The target was a YCII-related domain-containing protein from Gammaproteobacteria.

Target sequence: MPQYLITIFRSQGFDPARSVDAAMSQAIDVLNQEMIDAGIRIYVGGLMPPATARSIRCGDDGTITPATGTYLATNEYIDGLWVIEAADADVAEAWGRKAALACRASVEVRPFYI

Starting minibinder sequence: MSEEEIIKKVKEFVEEKVEVFADEDDPEEVEFLKKIGKKLGEKFLKELKKAKNEEEFEEIFTIQEQIVVFMLMNFANEFRFEKRKRER

This is the structural model for those sequences.
């Protein structure tokens, strides 16, 4: 069955100490259980804060430039992910919608080559 | 802020978040999360000692608060998942 990556995005103003509450935790727990019951959850992982990231930029000439922080210096960053199996993109998108609601966050759903 | 005030502030933050994520009707889960919280608080304090100035202290404090929240949420959900698995 095709595999899909669901990535969870947060904005730079996101403060988990104030925004992540029991209701969000429960919604994520329920969603994870639904995925397991459906037999489609390959992986789930939350990421440490973006300040803990290390970026390695490779220039066109092969020059390597390390940096602290996320690779893309944008308003949003990846906060976590699922890898799931789904019969097609419409099914995967339906799971992505549930993930967005449970996490109160924007998501991207993207197929793997395989 | 004195060392004693820092220790108190970290302890109170961790205890507050344990109460947020633990199911208070499940004493086993509450005890489990208190143990996790204690270790997270110790790590929190250890990381704060690495700060060389007030700016680094504030940055570390913010990062550690985020880690405490995500780790407690993750361990609470893992505990509940494993409990449901055993009851099947």
């Amino acid at each position: 069955m095709p595999q899909y990556l669901i990535t969870i995005f947060r904005s730079q103003g996101f403060d988990p100490a104030r925004s992540v509450d029991a209701a969000m935790s429960q919604a994520i727990d329920v969603l994870n259980q639904e995925m397991i019951d459906a037999g489609i959850r390959i992986y789930v992982g939350g990421l440490m804060p973006p300040a803990t990231a290390r970026s390695i930029r490779c220039g066109d000439d092969g020059t390597i430039t390390p940096a602290t922080g996320t690779y893309l210096a944008t308003n949003e960053y990846i906060d976590g992910l699922w890898v799931i199996e789904a019969a097609d993109a419409d099914v995967a998108e339906a799971w992505g919608r549930k993930a967005a609601l449970a996490c109160r966050a924007s998501v991207e759903v993207r197929p793997f080559y395989i | 802020m004195s060392e004693e005030e820092i220790i108190k502030k970290v302890k109170e933050f961790v205890e507050e978040k344990v109460e947020v994520f633990a199911d208070e009707d499940d004493p086993e889960e509450v005890e489990f999360l208190k143990k996790i919280g204690k270790k997270l608080g110790e790590k929190f304090l250890k990381e704060l000692k690495k700060a060389k100035n007030e700016e680094e202290f504030e940055e570390i404090f913010t990062i550690q608060e985020q880690i405490v929240v995500f780790m407690l949420m993750n361990f609470a959900n893992e505990f509940r998942f494993e409990k449901r698995k055993r009851e099947r």

All structures were models, and the binding effects were predicted from their interfaces rather than measured.

The first trial changed the binder's Q to L at position 66, N to H at 77 and R to Y at 88, and predicted binding became far worse. In the starting design, Q66 had rested against target P16 and P49, N77 had hydrogen-bonded to target S25, and R88 had formed a salt bridge with target D37. The variant had no reliable placement, leaving the responsible replacement unclear.

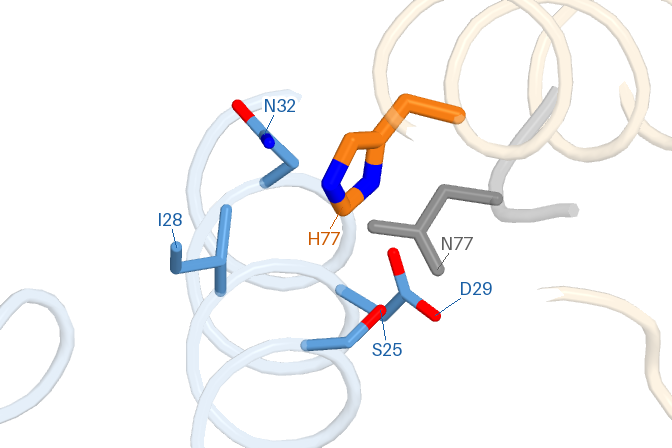
N to H at position 77 near target S25 and D29, with the old side chain gray, the new one orange and target residues blue. Dashes in these pictures mark polar contacts in a single prediction; the text follows the consensus of the predictions, so the two can differ.

With F to I at position 21, Q to M at 66, I to L at 67 and M to E at 73, the binder was expected to end up binding much worse. Binder F21 and M73 had both leaned on target V20 and S25, and I67 on target M48 and P49. The new complex was uncertain, but a smaller side chain and a charge beside V20 may have spoiled a hydrophobic patch.

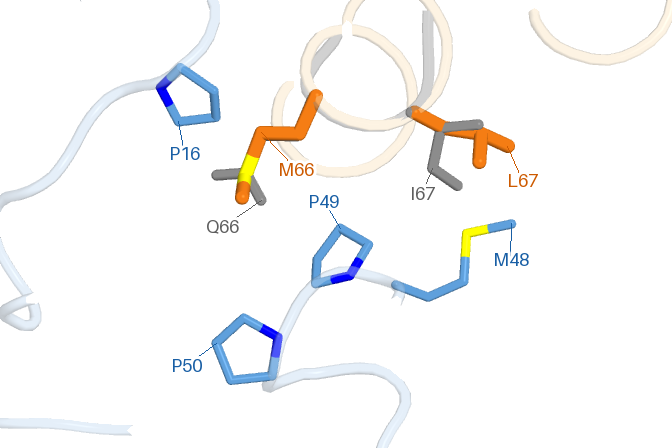
Q to M at position 66 and I to L at 67, laid onto the earlier pose near target P16, M48 and P49.

Replacing Q with R at position 66, N with R at 77 and R with F at 84 sharply reduced predicted affinity. Binder R84 had paired with target D29 and hydrogen-bonded to target Q33, roles that phenylalanine cannot fill. Without a dependable model, that explanation remained tentative.

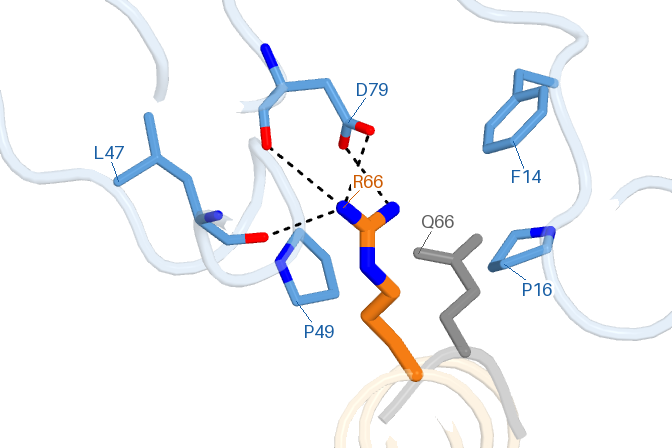
Q to R at position 66 near target F14, P16 and P49.

Once I to T at position 63 and F to R at 81 were made, the binder was predicted to grip more tightly, and this became the current lead. The smaller threonine sat against target P49, whereas isoleucine had touched A51. Arginine kept phenylalanine's contact with target I36. Binder F70 also reached target F14, while binder V69 lost target A17. The gain could not be assigned to either replacement.

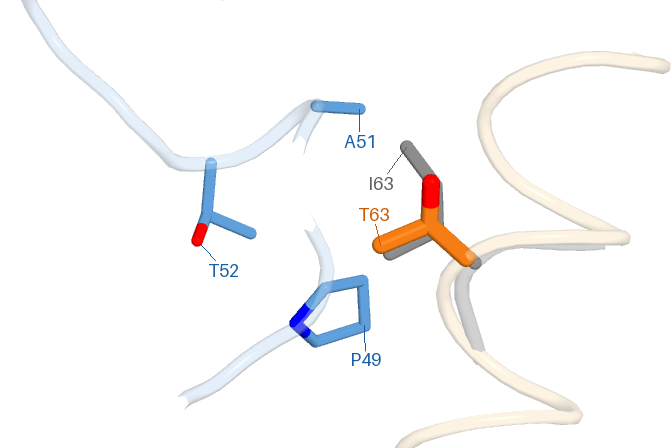
I to T at position 63 near target P49 and A51.

As for M to A at position 73 alone, computed binding ended up far worse, with no trustworthy pose. The methionine had lain against target S25 and I28, so trimming it to a methyl group probably left a gap.

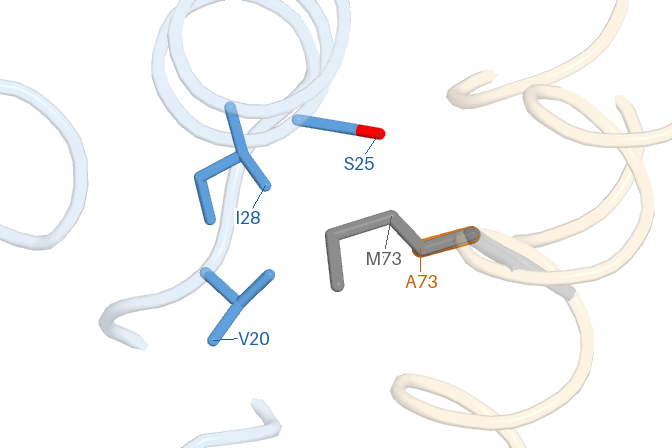
M to A at position 73 near target V20, S25 and I28.

The combination of V to A at position 20, Q to S at 66, V to I at 69 and R to Q at 81 was roughly neutral for predicted affinity and was not kept. Binder I69 reached target A17, and Q81 hydrogen-bonded to target R41. However, the shorter binder A20 and S66 gave up target D21 and P49, respectively, and binder F13 and K17 lost target A17. Gains and losses may have cancelled.

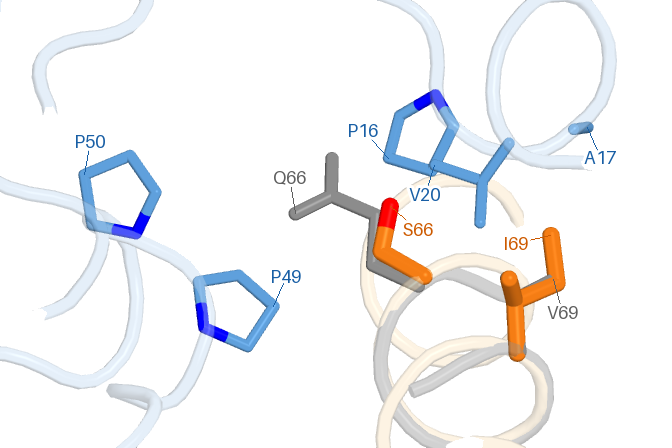
V to I at position 69 and Q to S at 66 near target P16, A17 and P49.

After M to A at position 73 and N to R at 77, the modelled grip was far looser than the current lead's. Binder N77 had hydrogen-bonded to both the side chain and backbone of target S25. No convincing pose emerged, and the longer arginine apparently did not compensate for the missing methionine.

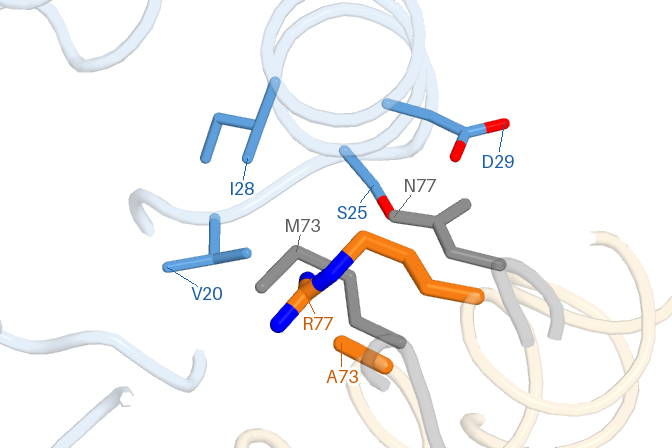
N to R at position 77 and M to A at 73 near target S25, I28 and D29.

With M to Q at position 71, the binder was predicted to bind better, and it became the current lead. Methionine had packed against target M48, which glutamine only grazed. The contacts did not explain the gain, though a polar side chain may suit a partly exposed position.

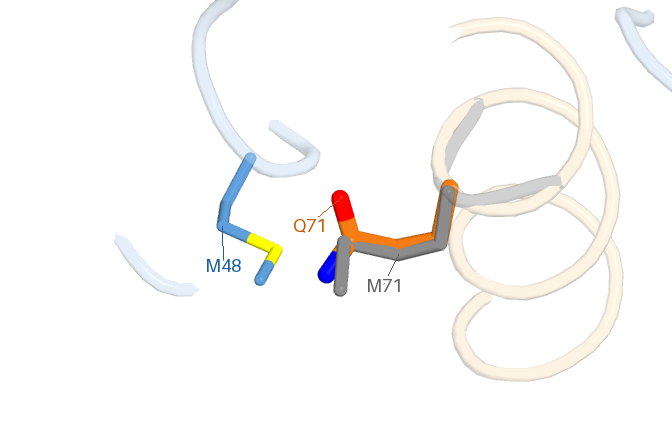
M to Q at position 71 near target M48.

Repeating M to A at position 73 and N to R at 77, now with Q71 present, greatly reduced predicted affinity. The pair again removed the side chains that had held target S25 and I28, and the placement was again unreliable.

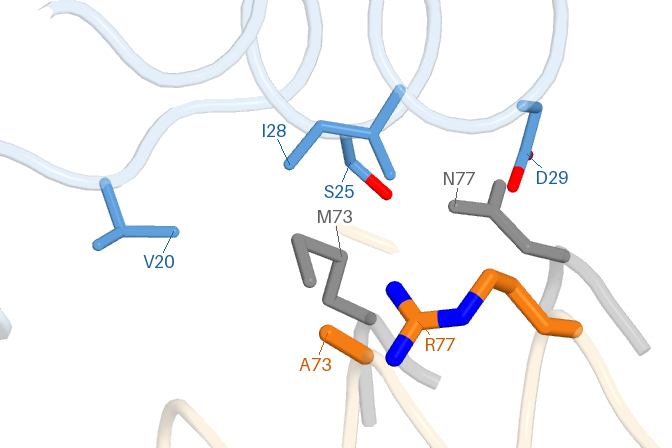
N to R at position 77 and M to A at 73 near target V20, S25 and I28.

Once A to M at position 76 was made, the binder was expected to grip far more loosely. The alanine had made no consistent target contact, and the variant could not be positioned with confidence. A long side chain may not have fitted among this design's neighbouring residues.

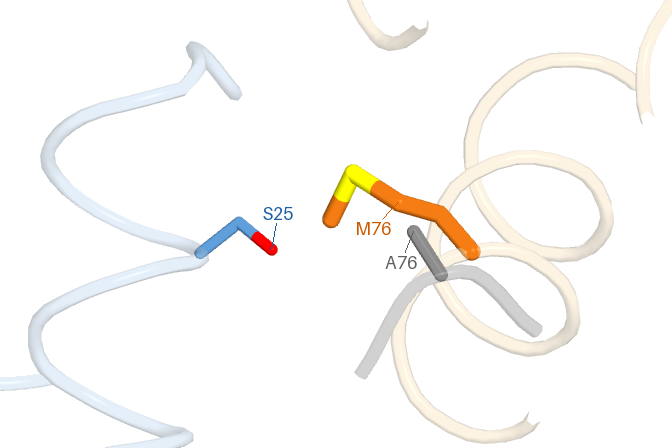
A to M at position 76 near target S25.

As for K to L at position 43, F to L at 70, M to A at 73 and N to R at 77, predicted binding ended up better, and all were carried into the current lead. Binder L70 touched target P16 and P49, whereas F70 had touched F14, P16 and V20. Binder A73 only brushed the target, but R77 lay along target I28 and D29 and hydrogen-bonded to S25. Binder Q66 gained a hydrogen bond to target D15, and binder F21 reached target D21 and A22.

Because A73 and R77 had just fared badly as a pair, the difference lay with L43, L70 or both. Position 43 had no lasting target contact, so one plausible reading was that the smaller L70 let the helix settle differently.

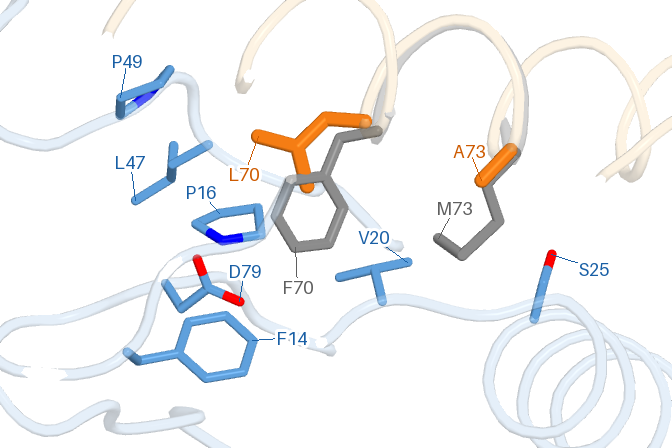
F to L at position 70 and M to A at 73 near target P16, V20, S25 and P49.

The replacements V to A at position 20, D to E at 25 and A to M at 76 enhanced predicted affinity and entered the current lead. Binder position 20 still only skimmed target A22, and position 25 made no regular contact. Binder M76 now lay against target S25 and Q26, and the backbone of A73 hydrogen-bonded to S25. The earlier changes, including the small A73, may have made room for methionine, although this trial did not isolate its effect.

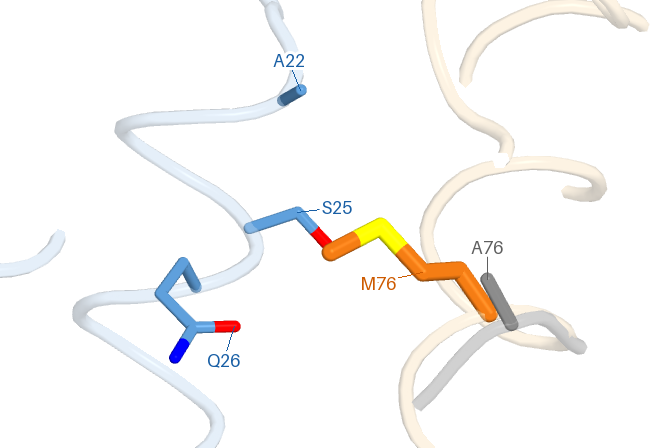
A to M at position 76 near target A22, S25 and Q26.

Once F to P at position 21 was made, the predicted grip was far weaker, with no credible pose. The aromatic ring had covered target V20, D21 and A22. Proline probably both lost that packing and disturbed the binder's first helix.

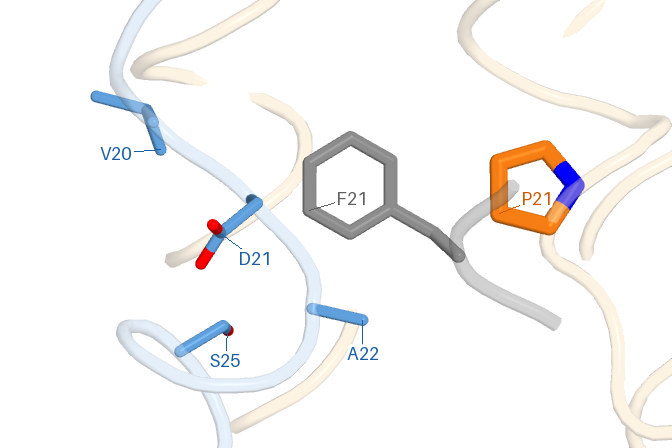
F to P at position 21, laid onto the earlier pose near target V20, D21 and A22.

With F to Y at position 21, V to I at 69, L to M at 70 and Q to N at 71, computed binding ended up much worse. The original side chains had spanned target P16, A17, V20, D21, A22, M48 and P49. The new pose was uncertain, but even conservative replacements may together have upset a close fit.

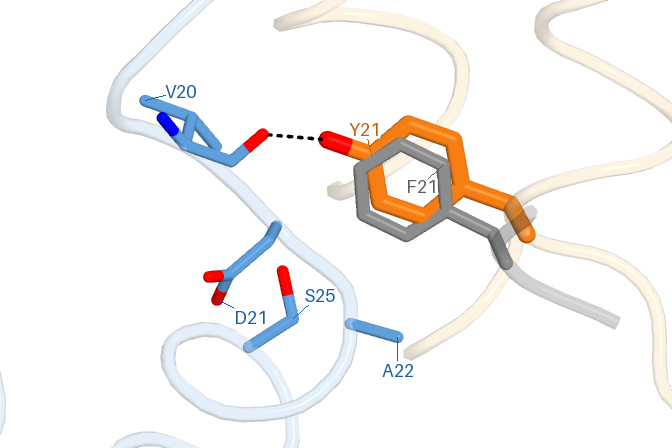
F to Y at position 21 near target V20, D21 and A22.

Changing Q to F at position 66, Q to M at 71, M to L at 76 and R to N at 84 steeply reduced predicted affinity. No reliable complex was obtained. Phenylalanine could not keep Q66's hydrogen bond to target D15, nor asparagine R84's salt bridge with target D29, and M71 undid an earlier gain. Any of the replacements may have contributed.

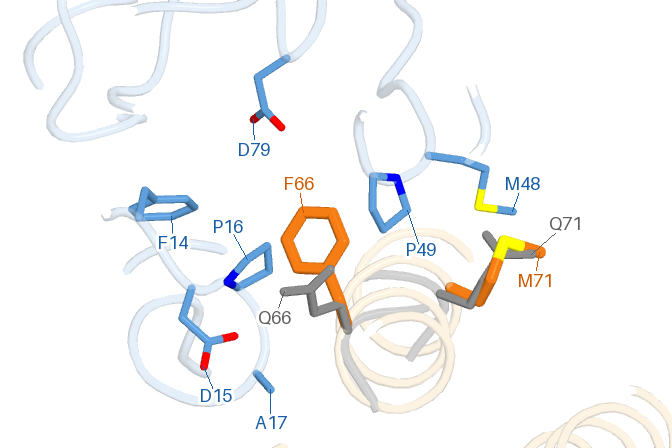
Q to F at position 66 and Q to M at 71, laid onto the earlier pose near target D15, P16 and M48.

After L to I at position 70, R to S at 77 and R to N at 81, the binder was expected to hold far more loosely. Isoleucine retained target P16 and P49. Serine hydrogen-bonded to target D29 but lost arginine's contacts with S25 and I28, and asparagine no longer reached target I36. Binder Q66 and A73 also lost their hydrogen bonds. Shorter side chains probably left too little of the target helix covered.

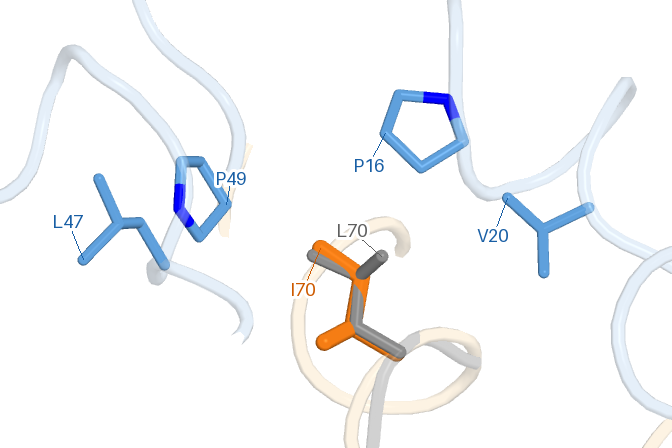
L to I at position 70 near target P16 and P49.

As for E to I at position 3, T to I at 63 and R to E at 84, predicted binding ended up far worse. Binder position 3 stayed clear of the target, while I63 returned from target P49 to A51. Glutamate at 84 lost the salt bridge with target D29 and may have repelled it. Binder R88's bridge to target D37 and Q66's bond to target D15 also disappeared.

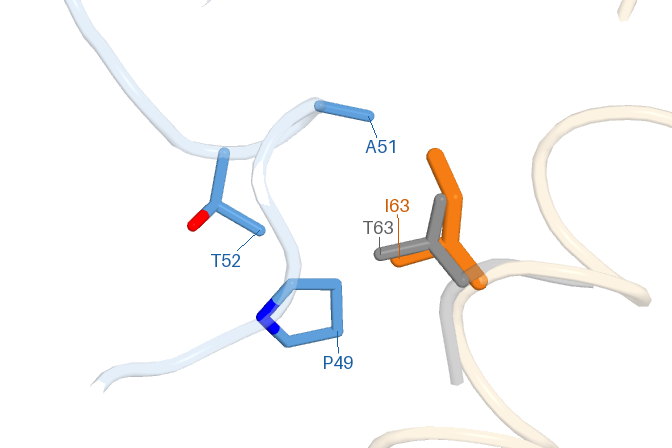
T to I at position 63 near target P49 and A51.

The best design overall carried A20, E25, L43, T63, L70, Q71, A73, M76, R77 and R81. It had a confidently modelled interface and was predicted to bind far better than the start.

Final sequence: MSEEEIIKKVKEFVEEKVEAFADEEDPEEVEFLKKIGKKLGELFLKELKKAKNEEEFEEIFTTQEQIVVLQLANFMREFRREKRKRER

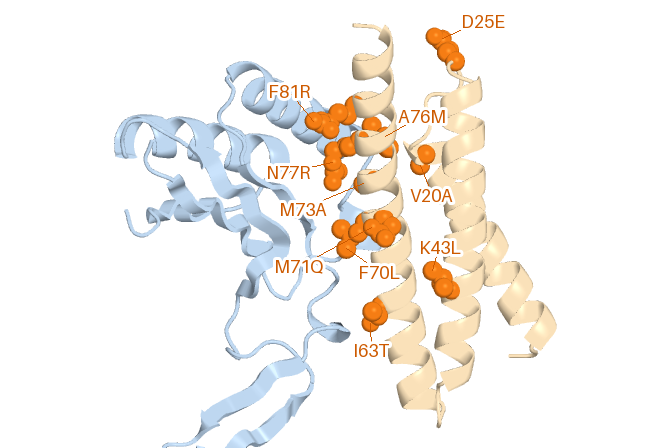
The final complex, with the target pale blue, the binder pale orange and side chains that differ from the start as orange spheres.

The predictions favored close hydrophobic packing from binder F21, I67, V69 and L70 across target P16, V20, M48 and P49. Around that patch they favored polar side chains: T63 by target P49, Q66 bonding to D15, Q71 by M48 and K17 bonding to the A17 backbone. Along the target helix they favored long side chains, with binder M76, R77, R80 and R81 meeting target S25, Q26, I28 and I36, and R84 and R88 pairing with target D29 and D37.

They disfavored proline at binder position 21 and, within combined replacements, hydrophobic or bulky residues at 66 and loss of arginine at 84. Alanine at 73 and methionine at 76 were each unfavorable when introduced alone, and the predictions favored them only in designs that also carried L43, L70 and R77.